Mutations in an antibody Fv against a mobile element protein

The target is a mobile element protein from Hyphomicrobiales, possibly a single domain of it: MPNEPDSDLGGAAQDETAYLESLIREDFERCHPGETLEDLKRRASFSREDRGLLRDWMAIAVSRAAAERAKRSDFNSAA

The starting Fv, with heavy (HC) and light (LC) chains each numbered sequentially: VH: QVQLVQSGAEVKKPGASVKVSCKAFGYTFTYYYIHWVRQAPGQGLEWVGWIRPNSGTTKYAQKFQGRVTMTRDTSISTAYMELSRLRSDDTAVYYCARFTGSYGSGFLGVWGQGTMVTVSS VL: DIQMTQSPSSVSASVGDRVTIACRASQDISTLLNWYQQRPGKAPQLLIYAANLLASGVPSRFSGSGSGTDFTLTINSLQPEDFATYYCQQWSNPPETFGGGTKLEIK

Folding the sequences together gives this model.
């Protein structure tokens, strides 16, 4: 649900997506032996159930990204 | 509706085996792991293992290794758990469950109704 | 195996109370912890996954927090239907072990 202009967000959205995926990739692959996050992404294009699973994993990633930003903010404030 | 329906209660003697079934409805059976969890009367939940229905690959808790076998029949969307060399402390309700995301409110955290297995001499 | 320790083992509370239940892992499990509710005679139901994410359809009075080894389930404004047993479960490493449970009883 973008409320911003589309011009530069395509590249930034791809970078943010890659960052978010990096926050969960190791955990996903440990929890799903023999499967990659890319495998899930592929299935999500045609499976309602896998779209939900991907959405849940990306929610974990967003939560982790928010926690990382809060730590940087607290660190900078203390410094 | 996403649903897991388990086979009925079993009464067994020590040394016997039991095979519990878990039939899946309302979703693509091969896309999600099926976990097995048991609960002895008045006790907490204990993880037994999981199976990947598409490949048949399994993982078992070490205390059950060598006594449990998990299988599936994808043609009828059914998972099975067989526990052998039964002892009285195997008396428990055995649940199958599908762990899944928050996609669709009826699909998240789907558990079967449980199968009581009683082992008595 | 990762040992999951819940506290308290039971708690008595009244409708409207705020209740907090703790779960500790024997090693770092990141945020890979779920909370389940089990009403008497029923199968467990997922409340919270990945430490703090509410399962679909779960009332907002439930919340979860924590990462690493220390986790908390909080129920704000307890309702009659919340009297049940609550379990945590880690899914970072097999076996996906459960905590011993916390029984929430009406006072």
């Amino acid at each position: 649900m973008p409320n911003e202009p589309d011009s530069d967000l395509g590249g930034a959205a791809q970078d943010e997506t890659a960052y978010l995926e990096s926050l969960i990739r190791e955990d996903f692959e440990r929890c799903h032996p023999g499967e990659t996050l890319e495998d899930l992404k592929r299935r999500a294009s045609f499976s309602r159930e896998d779209r939900g699973l991907l959405r849940d994993w990306m929610a974990i990633a967003v939560s982790r990204a928010a926690a990382e930003r809060a730590k940087r903010s607290d660190f900078n404030s203390a410094a | 509706q996403v649903q897991l329906v388990q086979s009925g209660a079993e009464v067994k003697k020590p040394g016997a085996s039991v095979k519990v079934s878990c039939k899946a409805f309302g979703y693509t059976f091969t896309y999600y792991y099926i976990h097995w969890v048991r609960q002895a009367p008045g006790q907490g939940l204990e993880w037994v293992g999981w199976i990947r229905p598409n490949s048949g690959t399994t993982k078992y808790a070490q205390k059950f290794q060598g006594r449990v076998t998990m299988t599936r029949d994808t043609s009828i969307s059914t998972a099975y758990m067989e526990l052998s060399r039964l002892r009285s402390d195997d008396t428990a309700v055995y649940y199958c469950a599908r762990f899944t995301g928050s996609y669709g409110s009826g699909f998240l955290g789907v558990w079967g109704q449980g199968t009581m297995v009683t082992v008595s001499s | 195996d990762i040992q999951m320790t819940q506290s308290p083992s039971s708690v008595s509370a009244s409708v409207g109370d705020r209740v907090t239940i703790a779960c500790r892992a024997s090693q770092d499990i990141s945020t890979l912890l779920n909370w389940y509710q089990q009403r008497p005679g029923k199968a467990p139901q997922l409340l919270i996954y990945a430490a703090n994410l509410l399962a679909s359809g779960v009332p907002s009075r439930f919340s979860g927090s924590g990462s690493g080894t220390d986790f908390t389930l909080t129920i704000n404004s307890l309702q009659p239907e919340d009297f049940a047993t609550y379990y945590c479960q880690q899914w970072s490493n097999p076996p996906e072990t459960f905590g011993g449970g916390t029984k929430l009883e009406i006072k």

All structures and binding effects here are model predictions, so experiments might show something different.

1. Q: After HC R52T and LC W91M, does the Fv bind more or less avidly? A: Far less avidly, the model predicts, so the starting design remains the parent. LC Trp91 rests against target Cys31, Trp57 and Ile60, whereas HC Arg52 only grazes target Glu35. The mutant cannot be placed reliably. Losing a broad ring from a hydrophobic patch is the likelier cause, though neither mutation is tested alone.

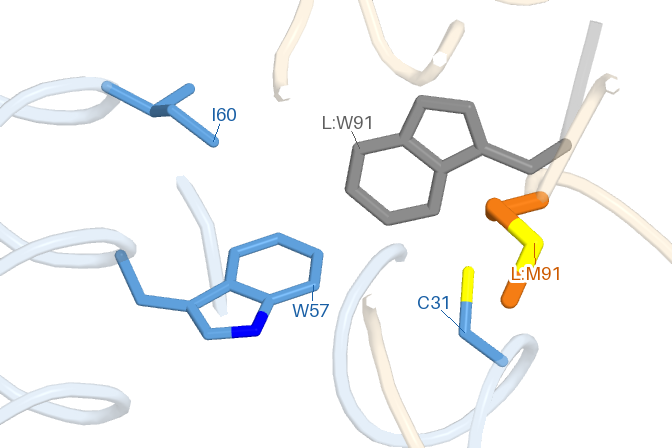
LC W91M beside target Cys31, Trp57 and Ile60, with the old side chain gray, the new one orange and target residues blue. Here and below, any dashes link polar atoms that lie close in one sampled model; the discussion ignores those that don't recur across predictions.

2. Q: Are LC S30A and S92E predicted to strengthen or weaken binding? A: To weaken it greatly, and the parent stays. LC Ser30 and Ser92 hydrogen-bond to target Arg64 and Arg30, respectively. Alanine lacks the hydroxyl for such a bond. Glutamate could in principle pair with arginine, but the mutant gives no dependable structure to inspect.

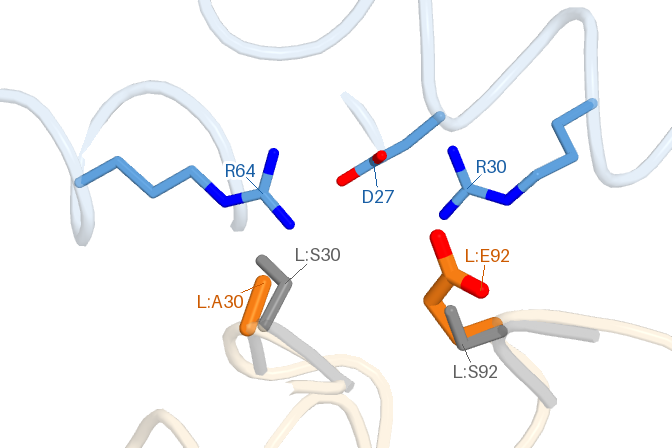
LC S30A and S92E, overlaid on the parent's pose, near target Asp27, Arg30 and Arg64.

3. Q: Do LC L32I and Y49S enhance binding? A: No, they reduce predicted binding and are dropped. LC Leu32 lies against target Asp27 and Trp57, while framework LC Tyr49 brushes target Asp56. Isoleucine's branching near the backbone or the missing ring may spoil the fit, but the mutant's placement is uncertain.

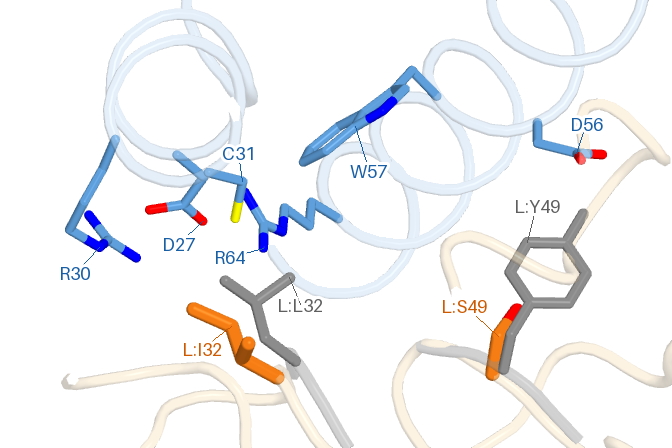
LC L32I and Y49S, overlaid on the parent's pose, near target Asp27, Asp56 and Trp57.

4. Q: Do LC S30D and T31Y give the target a stronger partner? A: No, an equivalent one in the model, so the parent stays. Both original residues hydrogen-bond to target Arg64. LC Asp30 makes a salt bridge there but approaches the like-charged target Asp27. LC Tyr31 bonds to that aspartate and leans on target Ile60 and Arg64. New HC contacts appear while LC Ser92 loses a bond to target Arg30, so gains and costs may cancel.

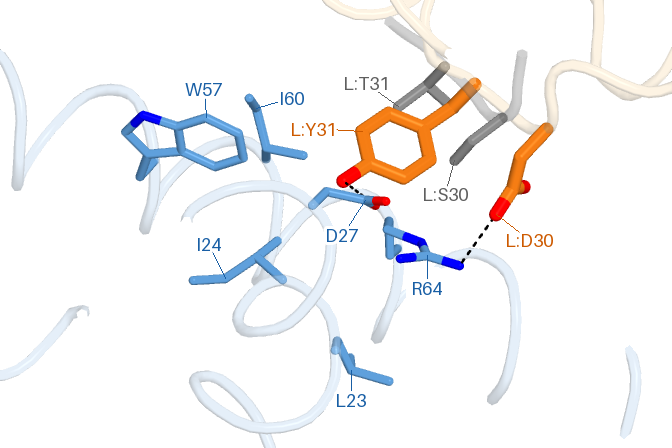
LC S30D and T31Y near target Asp27, Ile60 and Arg64.

5. Q: After LC A50L and W91K, is binding more or less avid? A: Less avid, by prediction, and both are discarded. In the parent, LC Ala50 and Trp91 both touch target Ile60. No trustworthy pose emerges for the mutant, but leucine may crowd the site, and lysine would bring a charge to a nonpolar patch.

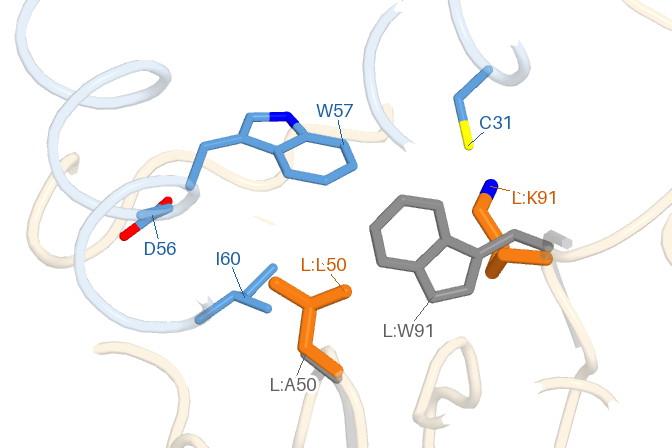
LC A50L and W91K, overlaid on the parent's pose, near target Cys31, Trp57 and Ile60.

6. Q: Are HC Y33G and LC S92G predicted to strengthen or weaken binding? A: Neither, and the parent stays. HC Tyr33's faint contact with target His32 disappears, along with LC Ser92's hydrogen bonds to target Arg30 and HC Ser102's backbone bond to target Asp56. These bonds apparently contribute little here.

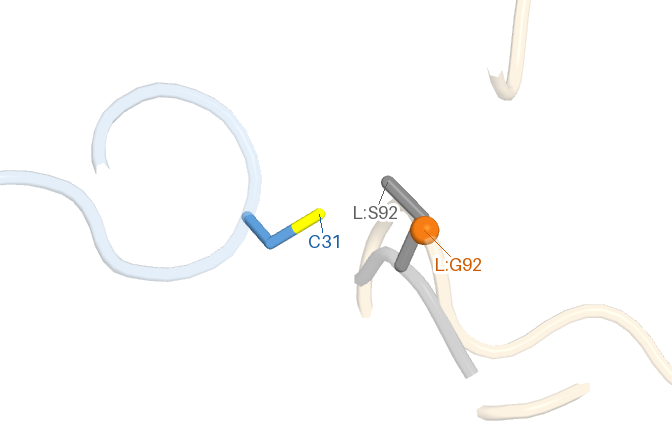
LC S92G near target Cys31, with the parent overlaid on the mutant's pose.

7. Q: Does LC S92Y enhance binding? A: Yes, it enhances predicted binding, and this mutant becomes the parent. The backbone hydrogen bond to target Arg30 survives, while ring packing replaces the serine's side-chain bond. Arginine offers a long, partly flat surface, which an aromatic ring probably covers better than a small hydroxyl can.

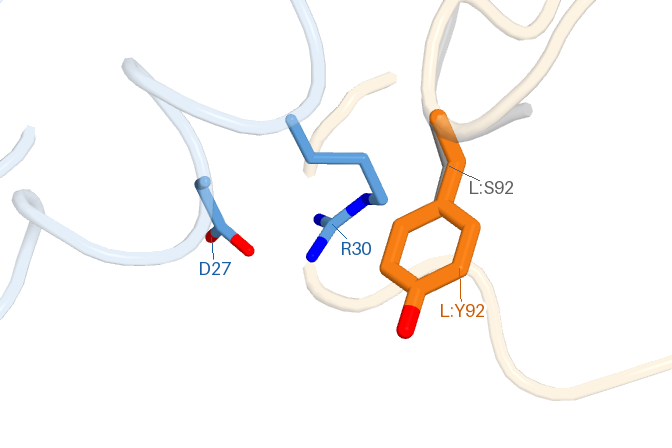
LC S92Y beside target Asp27 and Arg30.

8. Q: Do HC Y32E and LC N52Y make a stronger partner than the parent? A: No, a computed equal, and neither is kept. HC Tyr32 lies on target Glu49 and bonds to its backbone; glutamate instead bonds to target His32 and meets target Leu53. LC Asn52's hydrogen bond to target Ser63 gives way to a glancing touch, while LC Leu53 settles against that serine. The exchanges seem to balance.

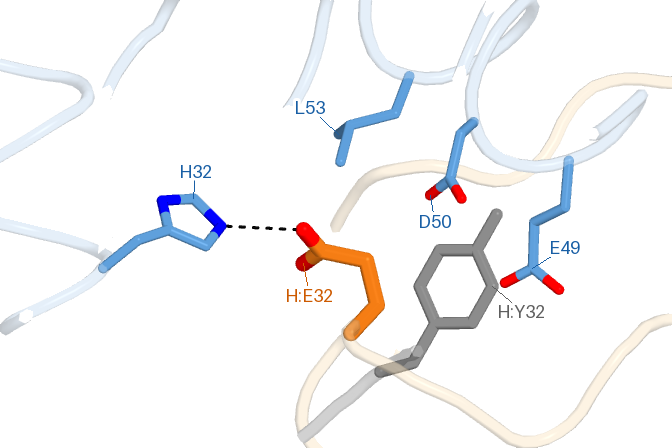
HC Y32E among target His32, Glu49, Asp50 and Leu53.

9. Q: After HC Y103S and LC E96L, does the Fv bind more or less avidly? A: Less avidly in the model, so the parent stands. HC Tyr103 only skims target Arg48, Gly52 and Arg55, and serine makes no lasting contact. Neither residue at LC 96 steadily touches the target, so the contacts leave this loss largely unexplained.

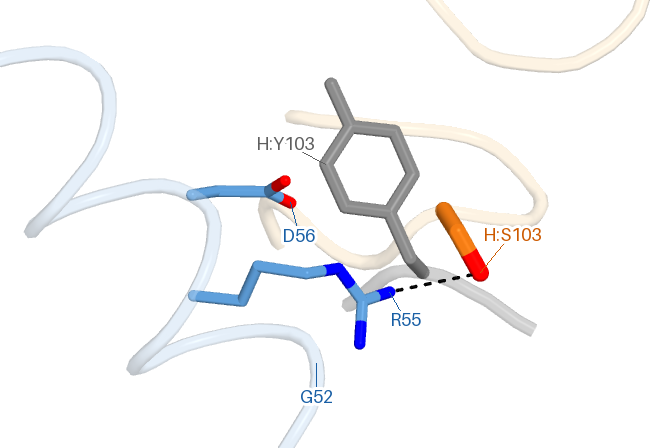
HC Y103S near target Gly52, Arg55 and Asp56.

10. Q: Is HC F99G predicted to strengthen or weaken binding? A: To weaken it, so HC Phe99 stays. Neither phenylalanine nor glycine holds a target contact, yet the pose moves, bringing HC Tyr103 onto target His32 and HC Ser105 onto target Cys31. The ring may support CDR-H3 from within, where flexible glycine cannot.

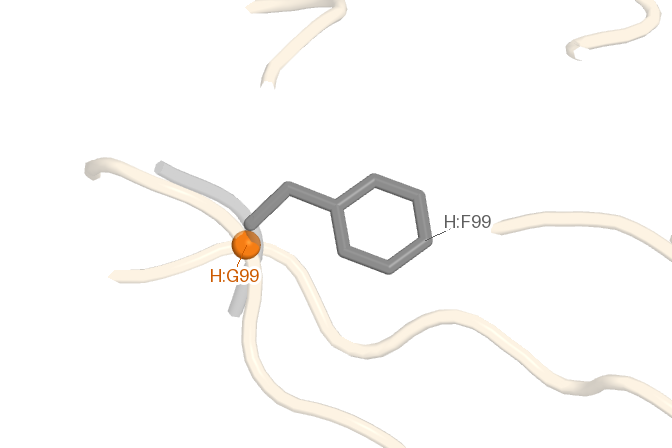
HC F99G, with no target residue near enough to draw.

11. Q: Do HC G101N and S102H enhance binding? A: No, predicted binding is essentially unaltered, and the parent stays. HC Gly101's backbone bond to target Asp56 is traded for asparagine packing against target Leu53, perhaps an even exchange. At HC 102, both serine and histidine merely graze the target.

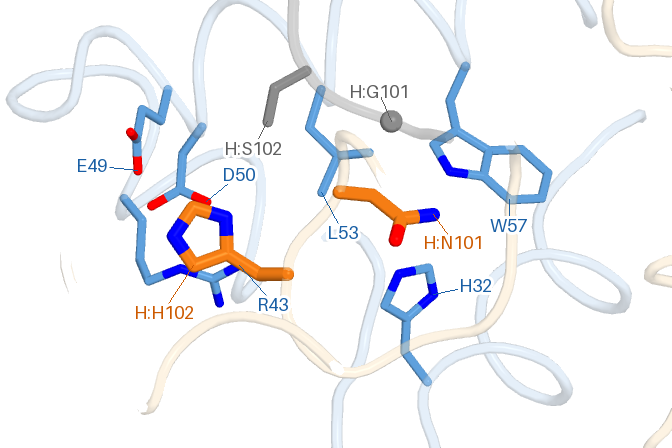
HC G101N and S102H near target Glu49 and Leu53, with the parent overlaid on the mutant's pose.

12. Q: Do HC Y27R and Y103S give the target a stronger partner? A: Yes, a stronger one by prediction, and both carry forward. HC Tyr27's packing against target Glu49 is lost, and the arginine sits near the like-charged target Arg48. HC 103 stays marginal as either residue. Those contacts do not explain the gain, although HC Tyr32 now presses on target Leu53, which may help.

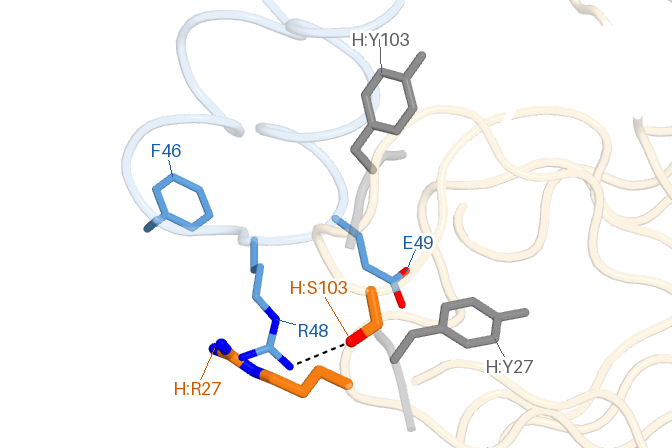
HC Y27R and Y103S near target Phe46, Arg48 and Glu49, with the parent overlaid on the mutant's pose.

13. Q: After HC Y32F and LC Y92S, is binding more or less avid? A: Less avid, the model says, so both tyrosines stay. HC Phe32 still touches target Glu49 but loses tyrosine's bonds to the target backbone at Glu49 and Asp50, and its contact with target Leu53. LC Ser92 swaps packing on target Arg30 for a hydrogen bond. Since that undoes an earlier gain, the HC hydroxyl's own worth is unclear.

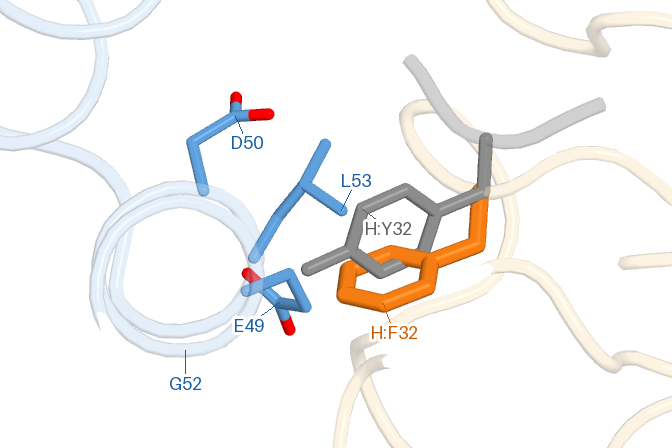
HC Y32F beside target Glu49, Asp50, Gly52 and Leu53.

14. Q: Are HC G101Y and S103Y predicted to strengthen or weaken binding? A: Neither, and the parent is retained. The small residues only brush the target, whereas HC Tyr101 lies against target Glu49 and Gly52, and HC Tyr103 against target Arg55. The extra contact brings no evident benefit, perhaps because ordering large side chains has its own cost.

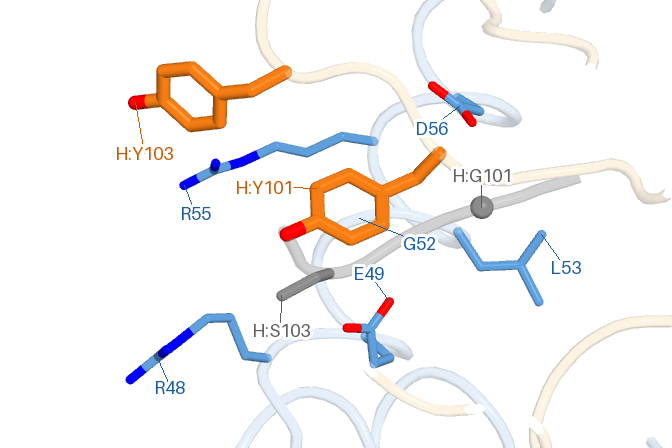
HC G101Y and S103Y near target Glu49, Gly52 and Arg55.

15. Q: Do HC Y31S and R52N enhance binding? A: Yes, they enhance modelled binding, giving a new parent. HC Tyr31 rests on target Arg43 and Asp50, whereas serine sits against target Glu49. HC Arg52 forms a salt bridge with target Glu35, and asparagine puts no steady contact in its place. Smaller residues may let the HC seat better, but neither mutation can be credited alone.

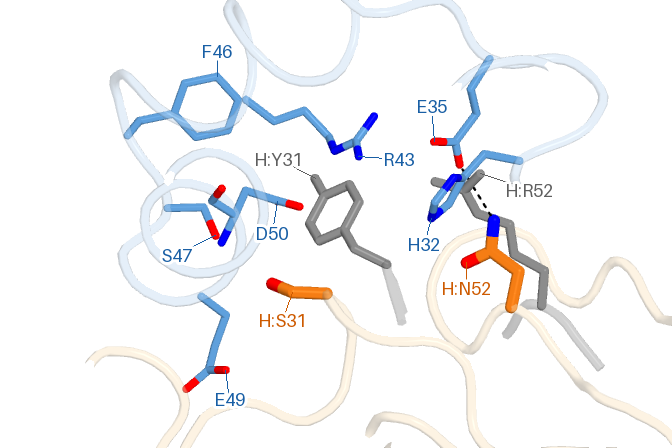
HC Y31S and R52N near target Glu35, Arg43, Glu49 and Asp50.

16. Q: Do HC S31H and I34M make a stronger partner than the parent? A: No, a weaker one by prediction, and both are dropped. Histidine at HC 31 leaves target Glu49 for target Arg43, which tyrosine also touched, while HC Thr28 takes up the vacated contact. A ring may suit this position poorly. HC 34 has no stable target contact either way, but could act indirectly.

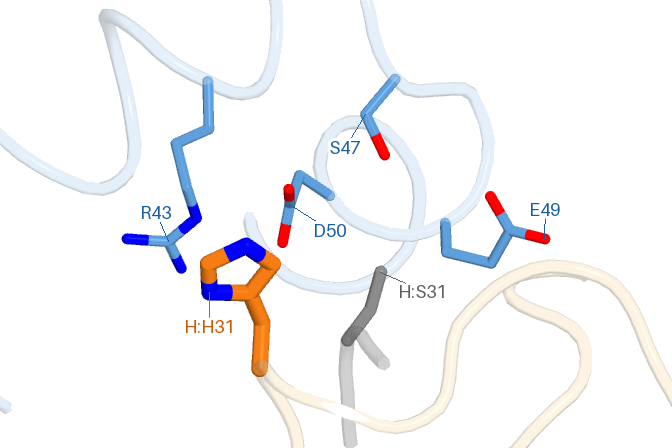
HC S31H near target Arg43, Ser47, Glu49 and Asp50.

The best design overall is mutant 15, carrying HC Y27R, Y31S, R52N and Y103S with LC S92Y. It is predicted to bind far better than the starting Fv, and its interface is modelled with confidence.

Its sequence is: VH: QVQLVQSGAEVKKPGASVKVSCKAFGRTFTSYYIHWVRQAPGQGLEWVGWINPNSGTTKYAQKFQGRVTMTRDTSISTAYMELSRLRSDDTAVYYCARFTGSSGSGFLGVWGQGTMVTVSS VL: DIQMTQSPSSVSASVGDRVTIACRASQDISTLLNWYQQRPGKAPQLLIYAANLLASGVPSRFSGSGSGTDFTLTINSLQPEDFATYYCQQWYNPPETFGGGTKLEIK

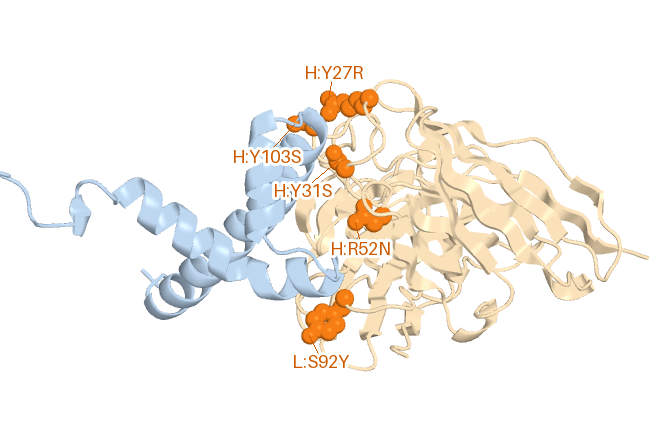
The final complex, with the target pale blue, the Fv pale orange and side chains that differ from the start as orange spheres.

What, then, does this target want? On the LC, the predictions favor Trp91 over the target's Cys31, Trp57 and Ile60 patch, and Tyr92 against target Arg30, the only gain traced to a single mutation. LC Leu32, Ala50 and Leu53 add nonpolar packing. Small polar residues supply hydrogen bonds, with LC Ser30 and Thr31 reaching target Arg64 and LC Asn52 reaching target Ser63.

On the HC, the favored design has a small residue at 31, against target Glu49, and keeps Phe99 as a probable loop support. HC Arg98 forms a salt bridge with target Glu49, and the hydroxyl-bearing HC Tyr32, Thr100 and Ser102 bond to target Asp56. HC Tyr32 also covers target Leu53, although glutamate is tolerated there in one pairing.

The predictions argue against glycine at HC 99 and show no reward for added bulk at HC 101 to 103. With less certainty, because the mutations come in pairs, they also disfavor replacing LC Trp91, reshaping LC Leu32 or Ala50, combining LC Ala30 with Glu92, and placing a ring at HC 31.